# Binder mutations and their contacts with an Nmd3 N-terminal domain-containing protein

The starting design is a 74-residue minibinder that sits against an Nmd3 N-terminal domain-containing protein using two helices, the loop between them and an N-terminal tail. All structures here are computed rather than measured, and each outcome rests on how a structure prediction rates the interface.

Target sequence: MKTAIVARRHYDTASSKKSVDTETDSYLAKGAPGKMVCHGCHAISTGKRWYQDEAVYAKLLKAGTVKEIFCPACEKIRDGYPSGQVTLKGPFLAEHQDEILHIITNEEKRARERNPLHRIMGLREENGQLELTTTDEKLAQRIGRELHKACGGTVAYGWSHDNKFLRVQWER

Starting binder: QSFFDFGGNKDPKYQEYMFHLHIYSFKIKRDKRNLREGESQHSKAELEKKLKKDKEKYAYYQKKLDDWLAKNGQ

Here is the predicted structure of the unmutated complex.
Amino acid sequence: MKTAIVARRHYDTASSKKSVDTETDSYLAKGAPGKMVCHGCHAISTGKRWYQDEAVYAKLLKAGTVKEIFCPACEKIRDGYPSGQVTLKGPFLAEHQDEILHIITNEEKRARERNPLHRIMGLREENGQLELTTTDEKLAQRIGRELHKACGGTVAYGWSHDNKFLRVQWER
Amino acid sequence: QSFFDFGGNKDPKYQEYMFHLHIYSFKIKRDKRNLREGESQHSKAELEKKLKKDKEKYAYYQKKLDDWLAKNGQ
Repeated sequence: MKTAIVARRHYDTASSKKSVDTETDSYLAKGAPGKMVCHGCHAISTGKRWYQDEAVYAKLLKAGTVKEIFCPACEKIRDGYPSGQVTLKGPFLAEHQDEILHIITNEEKRARERNPLHRIMGLREENGQLELTTTDEKLAQRIGRELHKACGGTVAYGWSHDNKFLRVQWER
Repeated sequence: QSFFDFGGNKDPKYQEYMFHLHIYSFKIKRDKRNLREGESQHSKAELEKKLKKDKEKYAYYQKKLDDWLAKNGQ
């Protein structure tokens, strides 16, 4: 139907997409669910929240009504700019590393189910210490909490509110 | 080594200023890349404002570090 095609093209002509959402603060075109999508991790934004659904992602791309961007987490990974750091050290760490890594990866898994932007960016071992970085400070905080609950030891938190960054040090 | 290891100077003020400088250097790079590539959730006007603010913050902490070094003989 040409009228439906014209309406589709008018809806799809980017005039509505161009005029509103790219020129005024991060808002998407009015009326469309899933206002932005991340082409790095396929997360979908509703304006306030991000969630993961590959079927919805594919549908939104086919409809052509969404803006493809990098979400904040993918930006941090791309640019090497974390919001959290967890440092682990001590002789208990050396003897129980597999258990500790399991705790860390389980907490990331649970955090990602709540918010797909909560991710571990890097993990490395050096001189008997583990250091990991996270895209979100709350994930770092929860890792520290879960380590303390499961393994004891001492945990210290250093907040930088000006940068929205958290340092966590766990030792046992 | 550590993502936020700023050398052997252990003074908390030195470490704090270097930490902020490090972070704002990344934010400036992010803002410039987003302006160049147009793949940000933020508009061009928002990104220009963020870049200006991030540069001002970098300059603020650079001055703090310079003042601290001058006062402490560094």

In the binder's tail, F3 and F4 rest against target P82, Q85 and F165. The first helix lays F19, I23, F26 and K27 across target F165, N163, Y81 and D79. The connecting loop pairs its backbone with target F70, while K57 and Y61 of the second helix meet target D162.

## I to M at position 23, E to L at position 39

What happens when methionine replaces I23 and leucine replaces E39? I23 lies against target Y81 and N163, and E39 hydrogen-bonds to target H39 and the F70 backbone.

The modelled interface improves greatly, and both mutations are carried forward. M23 keeps the same partners, L39 retains only the backbone bond, and the binder shifts, bringing F3 against target R124 and T133. A flexible methionine may fit better, or removing the loop's charge may help; this step cannot separate the two.

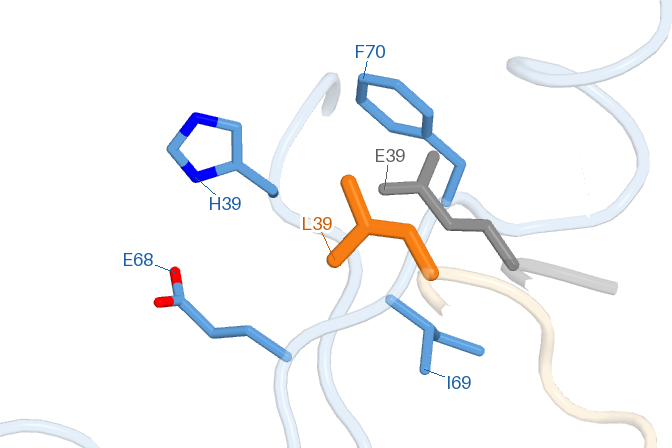
E to L at position 39, with the old side chain gray, the new one orange and target H39, E68, I69 and F70 blue. Here and below, any dashes link polar atoms that lie close in one sampled model; the text goes by what most predictions agree on, which may be fewer bonds.

## K to E at position 27, L to F at position 39

How does the design fare with glutamate for K27 and phenylalanine for L39? K27 touches target Y81, hydrogen-bonds to N163 and forms a salt bridge with D21; L39 pairs with target F70.

This variant comes out behind in the prediction and is set aside. F39 adds contact with target E68 and I69, but E27 trades all the lysine's partners for a hydrogen bond to target S26, and the binder moves. The charge reversal may outweigh the added packing.

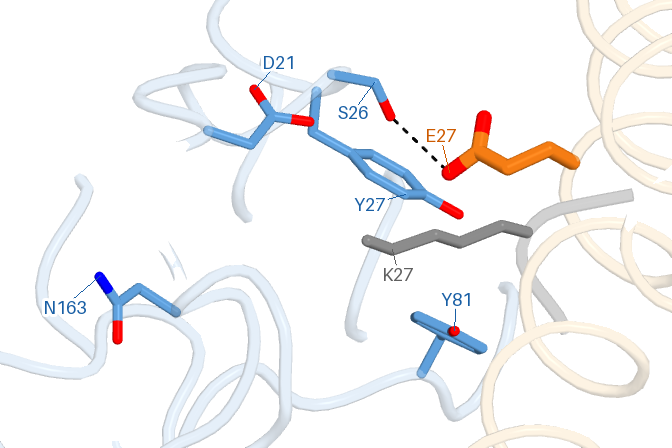
K to E at position 27, near target D21, S26, Y81 and N163.

## F to Y at position 4

What does a hydroxyl do to F4, which rests on target P82 and F165?

The mutation is predicted to be neutral, so F4 stays. Y4 lies against target Q85 and R167, while neighboring F3 gains target F165 and loses contacts with R124, E131 and T133. The tail seems to exchange one arrangement for a comparable one.

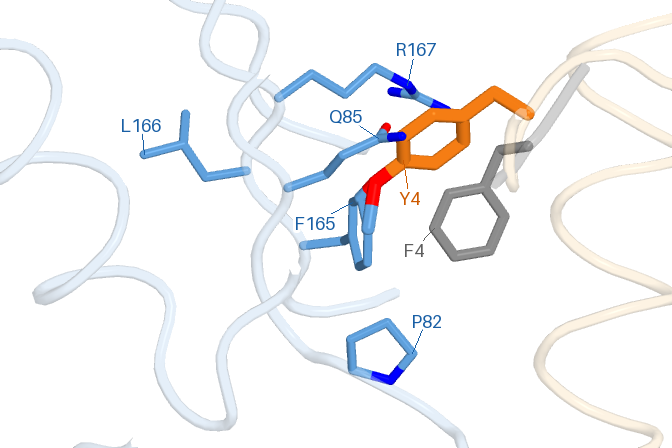
F to Y at position 4, with target P82, Q85, F165 and R167.

## H to R at position 42

H42, in the connecting loop, only grazes target A29. What if it becomes arginine?

Computed binding goes down sharply, and histidine is retained. The binder can no longer be placed reliably. So light a contact does not explain the loss, though a longer, charged side chain may be hard to accommodate here.

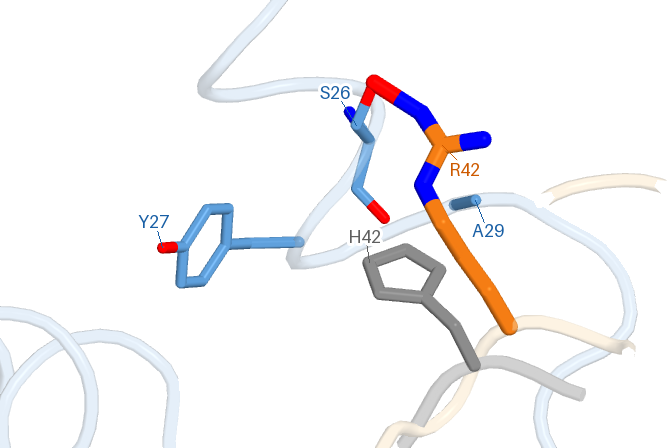
H to R at position 42, beside target S26, Y27 and A29.

## E to R at position 46, Y to F at position 61

What follows when the second helix takes arginine for E46 and phenylalanine for Y61? E46 brushes target K30, and Y61 hydrogen-bonds to target D162.

The pair is expected to hurt badly and is dropped. No dependable bound arrangement emerges. Phenylalanine lacks the hydroxyl needed to bond with target D162, and arginine could repel target K30, so either may be responsible.

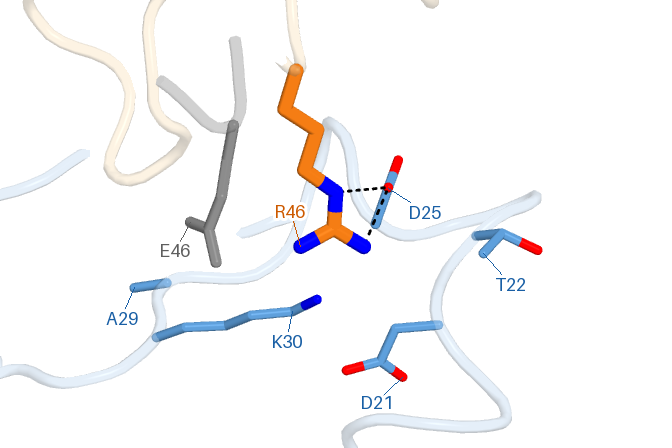
E to R at position 46, near target D25, A29 and K30.

## L to T at position 39, Q to E at position 41

How does the loop respond to threonine for L39 and glutamate for Q41? L39 pairs with target F70, while Q41 touches target L28 and A29 and hydrogen-bonds to the latter's backbone.

The modelled interface deteriorates, leaving the best design so far unchanged. T39 keeps the backbone pairing, but the binder shifts and E41 lies against target P72. Unlike glutamine, glutamate has no side-chain hydrogen-bond donor, which may contribute.

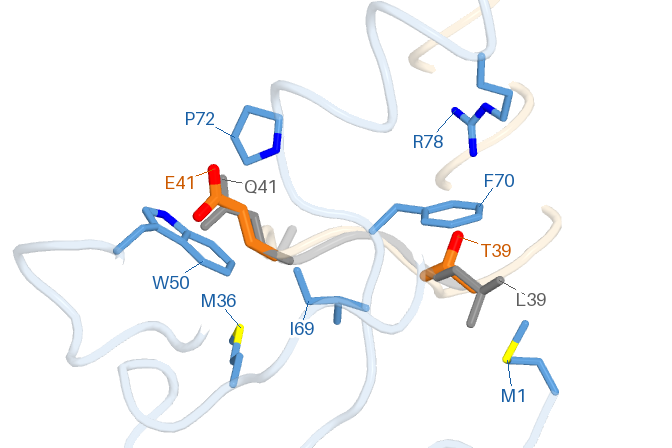
Q to E at position 41 and L to T at position 39, with target I69, F70 and P72.

## F to L at position 4, K to M at position 50

F4 sits on target P82 and F165, and K50 in the second helix forms a salt bridge with target E23. What comes of leucine and methionine in their places?

Computed binding goes up, and both mutations join the best design so far. L4 meets target Q85, F165 and R167, F3 also reaches target F165, and M50 has no lasting partner. The smaller leucine may let the tail settle, and the salt bridge appears dispensable, but neither mutation can be credited alone.

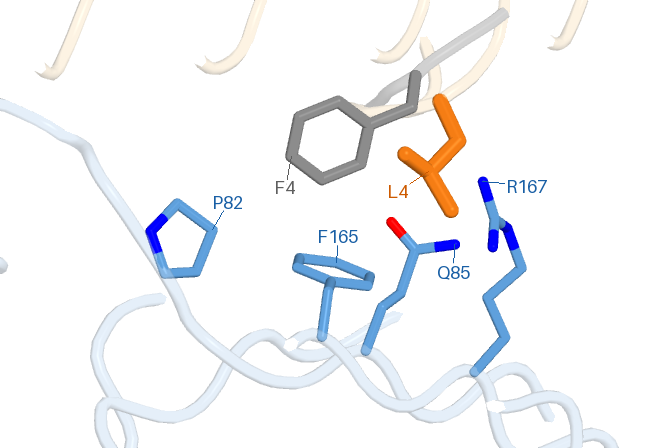
F to L at position 4, among target P82, Q85, F165 and R167.

## K to V at position 27, R to E at position 30

K27 and R30 both lean on target Y81, and K27 also hydrogen-bonds to target N163. What if they become valine and glutamate?

The combination is predicted to be strongly deleterious and is not kept. The binder's placement becomes uncertain. Valine cannot make the lysine's hydrogen bond, and glutamate brings negative charge toward target E75 and D79; both are plausible costs.

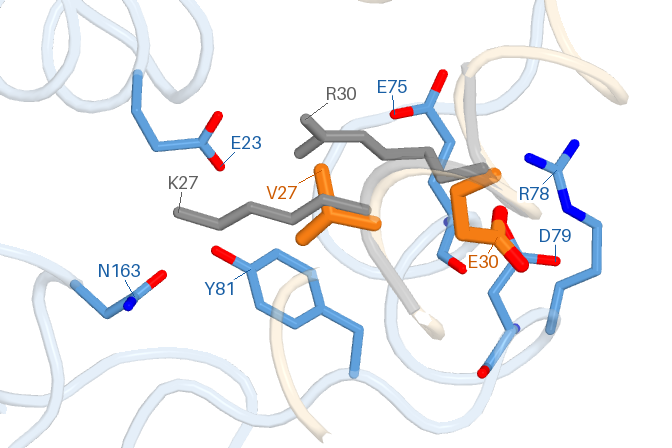
R to E at position 30 and K to V at position 27, overlaid on the earlier design's pose, with target E75, D79, Y81 and N163.

## F to I at position 26

In the first helix, F26 covers target D79, G80 and Y81. How does isoleucine compare?

It comes out ahead in the prediction and is carried forward. I26 still touches target D79 and Y81, and binder R30 now lies against target S26 and Y27, hydrogen-bonding to the serine. The gain belongs to this single mutation, perhaps because a compact side chain lets the helix seat more comfortably.

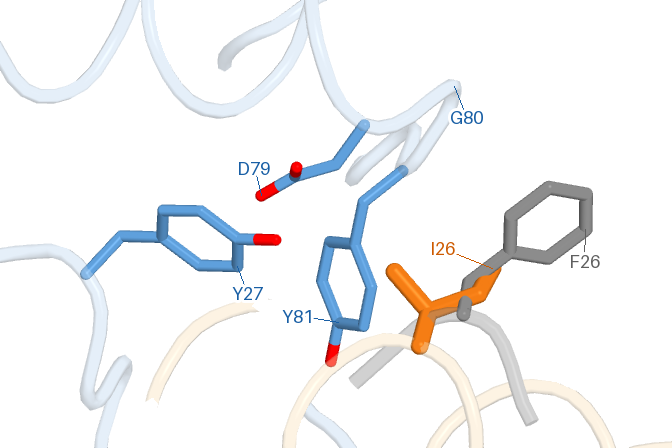
F to I at position 26, with target Y27, D79, G80 and Y81.

## L to Y at position 39

What does tyrosine do in place of L39, which now touches target F70 as well as pairing with its backbone?

Computed binding holds about level, and leucine remains. Y39 keeps both interactions and adds target I69, while Q41 loses target W50. The backbone bond survives with every residue tried here, which may explain the tolerance.

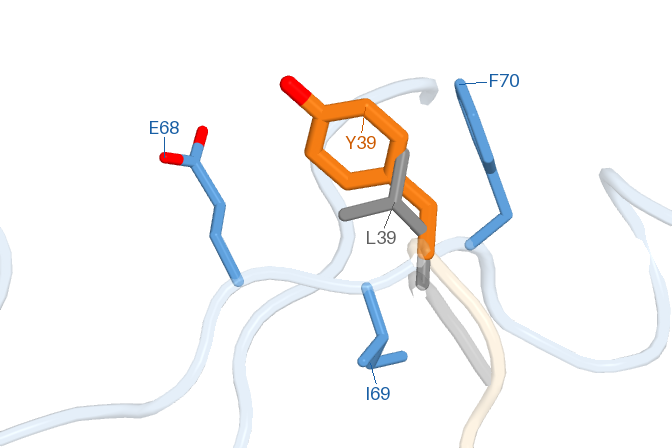
L to Y at position 39, alongside target E68, I69 and F70.

## I to W at position 26, S to V at position 40

I26 contacts target D79 and Y81, and loop residue S40 skims target K67, I69 and E75. What is the effect of tryptophan and valine at these sites?

The modelled interface deteriorates severely, so neither is adopted. W26 keeps the same partners and V40 meets target E75, but the binder shifts, breaking the salt bridge from its E37 to target R78. Excess bulk at position 26 would fit isoleucine's advantage over phenylalanine, although valine may share the blame.

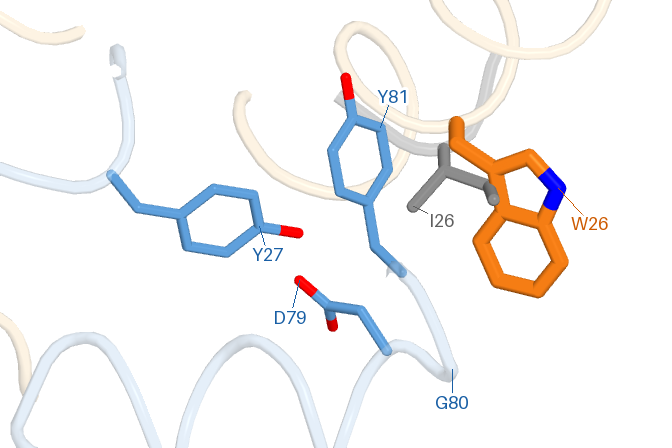
I to W at position 26, near target Y27, D79, G80 and Y81.

## E to G at position 16, G to Q at position 38

What if helix residue E16, which has no stable partner, becomes glycine, and loop residue G38, just within reach of target K67, becomes glutamine?

The prediction is roughly a tie, and the pair is left out. G16 grazes target D12, and Q38 only brushes target K67. Both positions probably lie too far toward the edge to matter much.

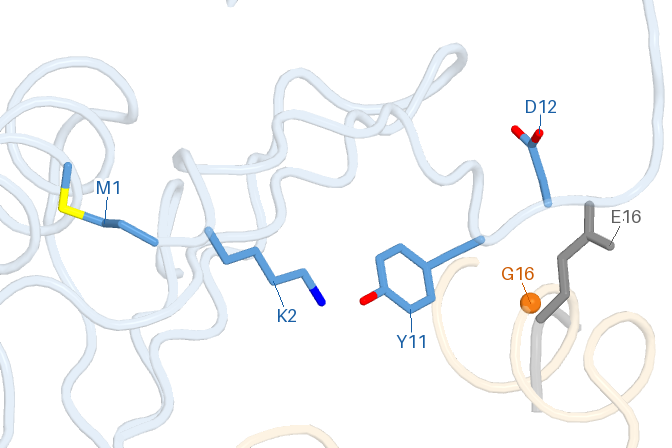
E to G at position 16, with target M1, K2, Y11 and D12.

## L to W at position 4, M to Y at position 23

L4 rests on target F165, and M23 spans target Y81 and N163. How do tryptophan and tyrosine fare there?

They come out far behind in the prediction and are discarded. W4 adds target Y81, but the binder moves, and its Y23, Y24 and K27 all lose contacts with target N163. Two large rings may crowd around target Y81 and displace the helix.

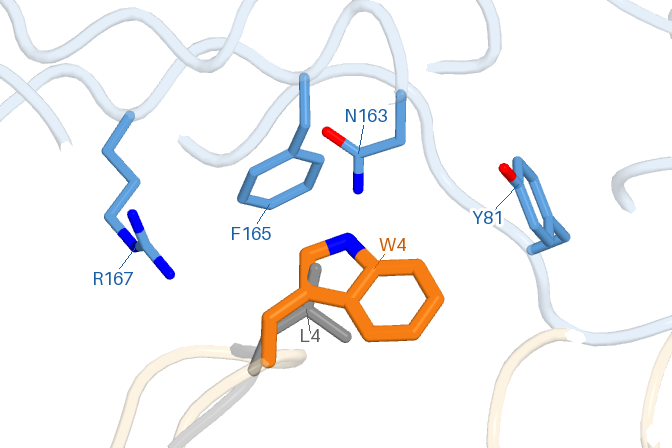
L to W at position 4, with the old binder overlaid on the new pose beside target Y81, N163, F165 and R167.

## Q to M at position 1, E to V at position 16

Does it matter if Q1 becomes methionine and E16 becomes valine? Q1 bonds through its backbone to target R124 and E126, while E16 makes no persistent contact.

The pair is expected neither to help nor to hurt, and is not carried forward. M1 makes the same bonds, and V16 finds no steady partner. Backbone bonding probably asks little of the first side chain.

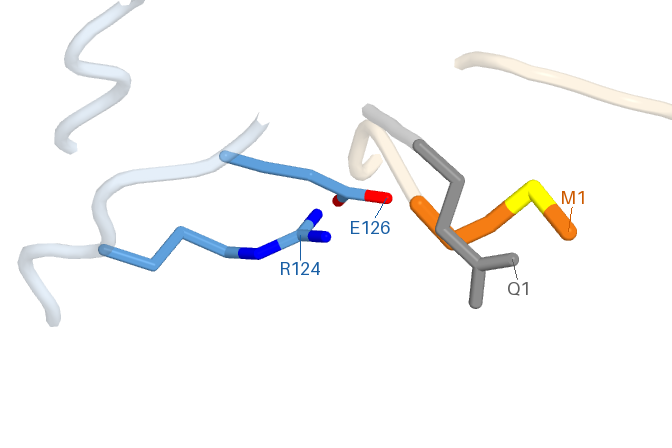
Q to M at position 1, beside target R124 and E126.

## K to F at position 27, E to W at position 37

K27 lies along target Y81 and hydrogen-bonds to it and N163, while E37, at the first helix's end, forms a salt bridge with target R78. What happens with phenylalanine and tryptophan instead?

Computed binding goes down, and the charged residues stay. F27 touches target Y27 and Y81 without hydrogen bonding, W37 has no stable partner, and the tail loses bonds to target R124 and E131. Aromatic packing apparently fails to repay the lost polar interactions.

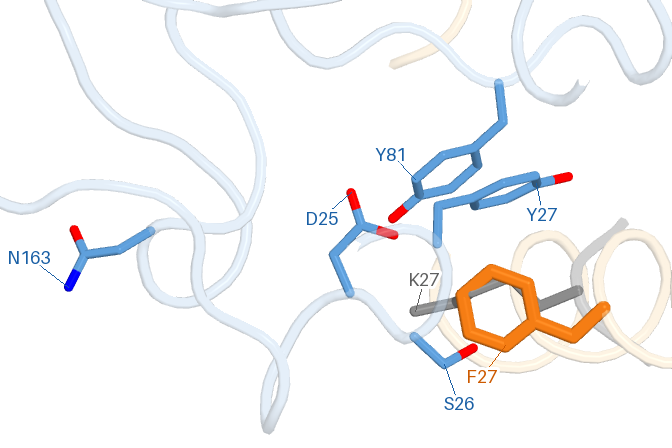
K to F at position 27, with target S26, Y27, Y81 and N163.

## R to F at position 30, Y to R at position 61

What results from phenylalanine for R30 and arginine for Y61? R30 touches target S26 and Y27 and hydrogen-bonds to the serine; Y61 bonds to target D162.

These mutations are predicted to be highly deleterious and are rejected. Without a trustworthy placement, new contacts cannot be read. Phenylalanine cannot reproduce the arginine's hydrogen bond, and R61 may have an unsuitable shape despite a charge that complements target D162.

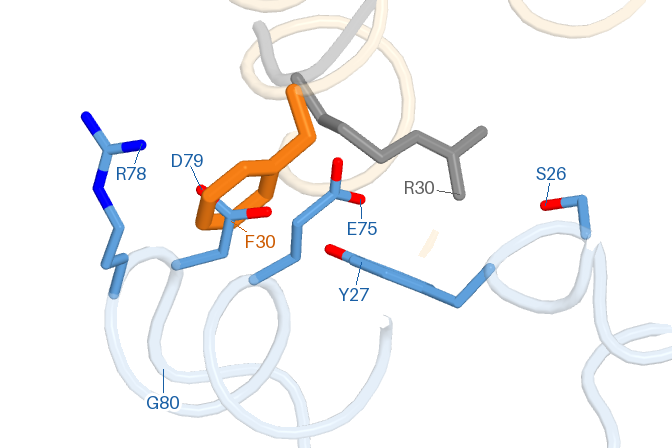
R to F at position 30, overlaid on the earlier design's pose, near target S26, Y27, R78 and D79.

## The best design and what the target favors

The overall best design comes out far ahead of the start in the prediction. It carries F to L at position 4, I to M at position 23, F to I at position 26, E to L at position 39 and K to M at position 50.

Its sequence: QSFLDFGGNKDPKYQEYMFHLHMYSIKIKRDKRNLREGLSQHSKAELEKMLKKDKEKYAYYQKKLDDWLAKNGQ

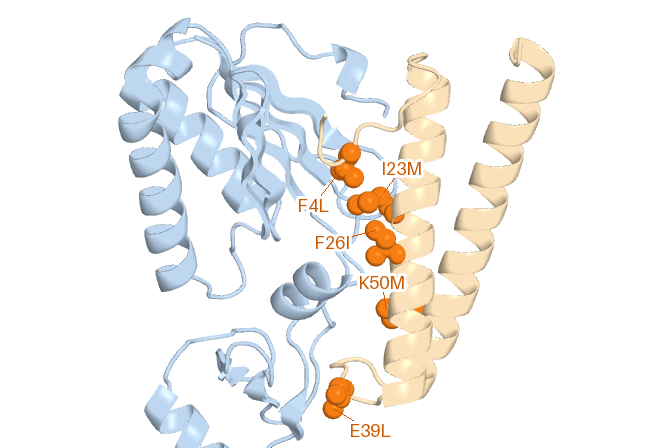
The whole final complex, with the target pale blue, the binder pale orange and side chains that differ from the start as orange spheres.

The predictions favor medium-sized hydrophobic side chains at the main packing sites: L4 on target F165, M23 on target Y81 and N163, and I26 on target D79 and Y81. Only the benefit of I26 is isolated. Binder F3 and F19 add aromatic packing, though neither is varied.

Around these, the predictions favor keeping polar partners: K27 with target Y81 and N163, R30 with target S26, E37 with target R78, and Y61 with target D162. In the loop, leucine or tyrosine at position 39 suits the backbone pairing with target F70, and Q41 and H42 are best retained. Positions 1, 16 and 38 appear tolerant.

The predictions argue against arginine at position 42. On the less direct evidence of paired mutations, they also disfavor tryptophan at 4 or 26, tyrosine at 23, arginine at 46, and acidic or hydrophobic replacements for K27 and R30.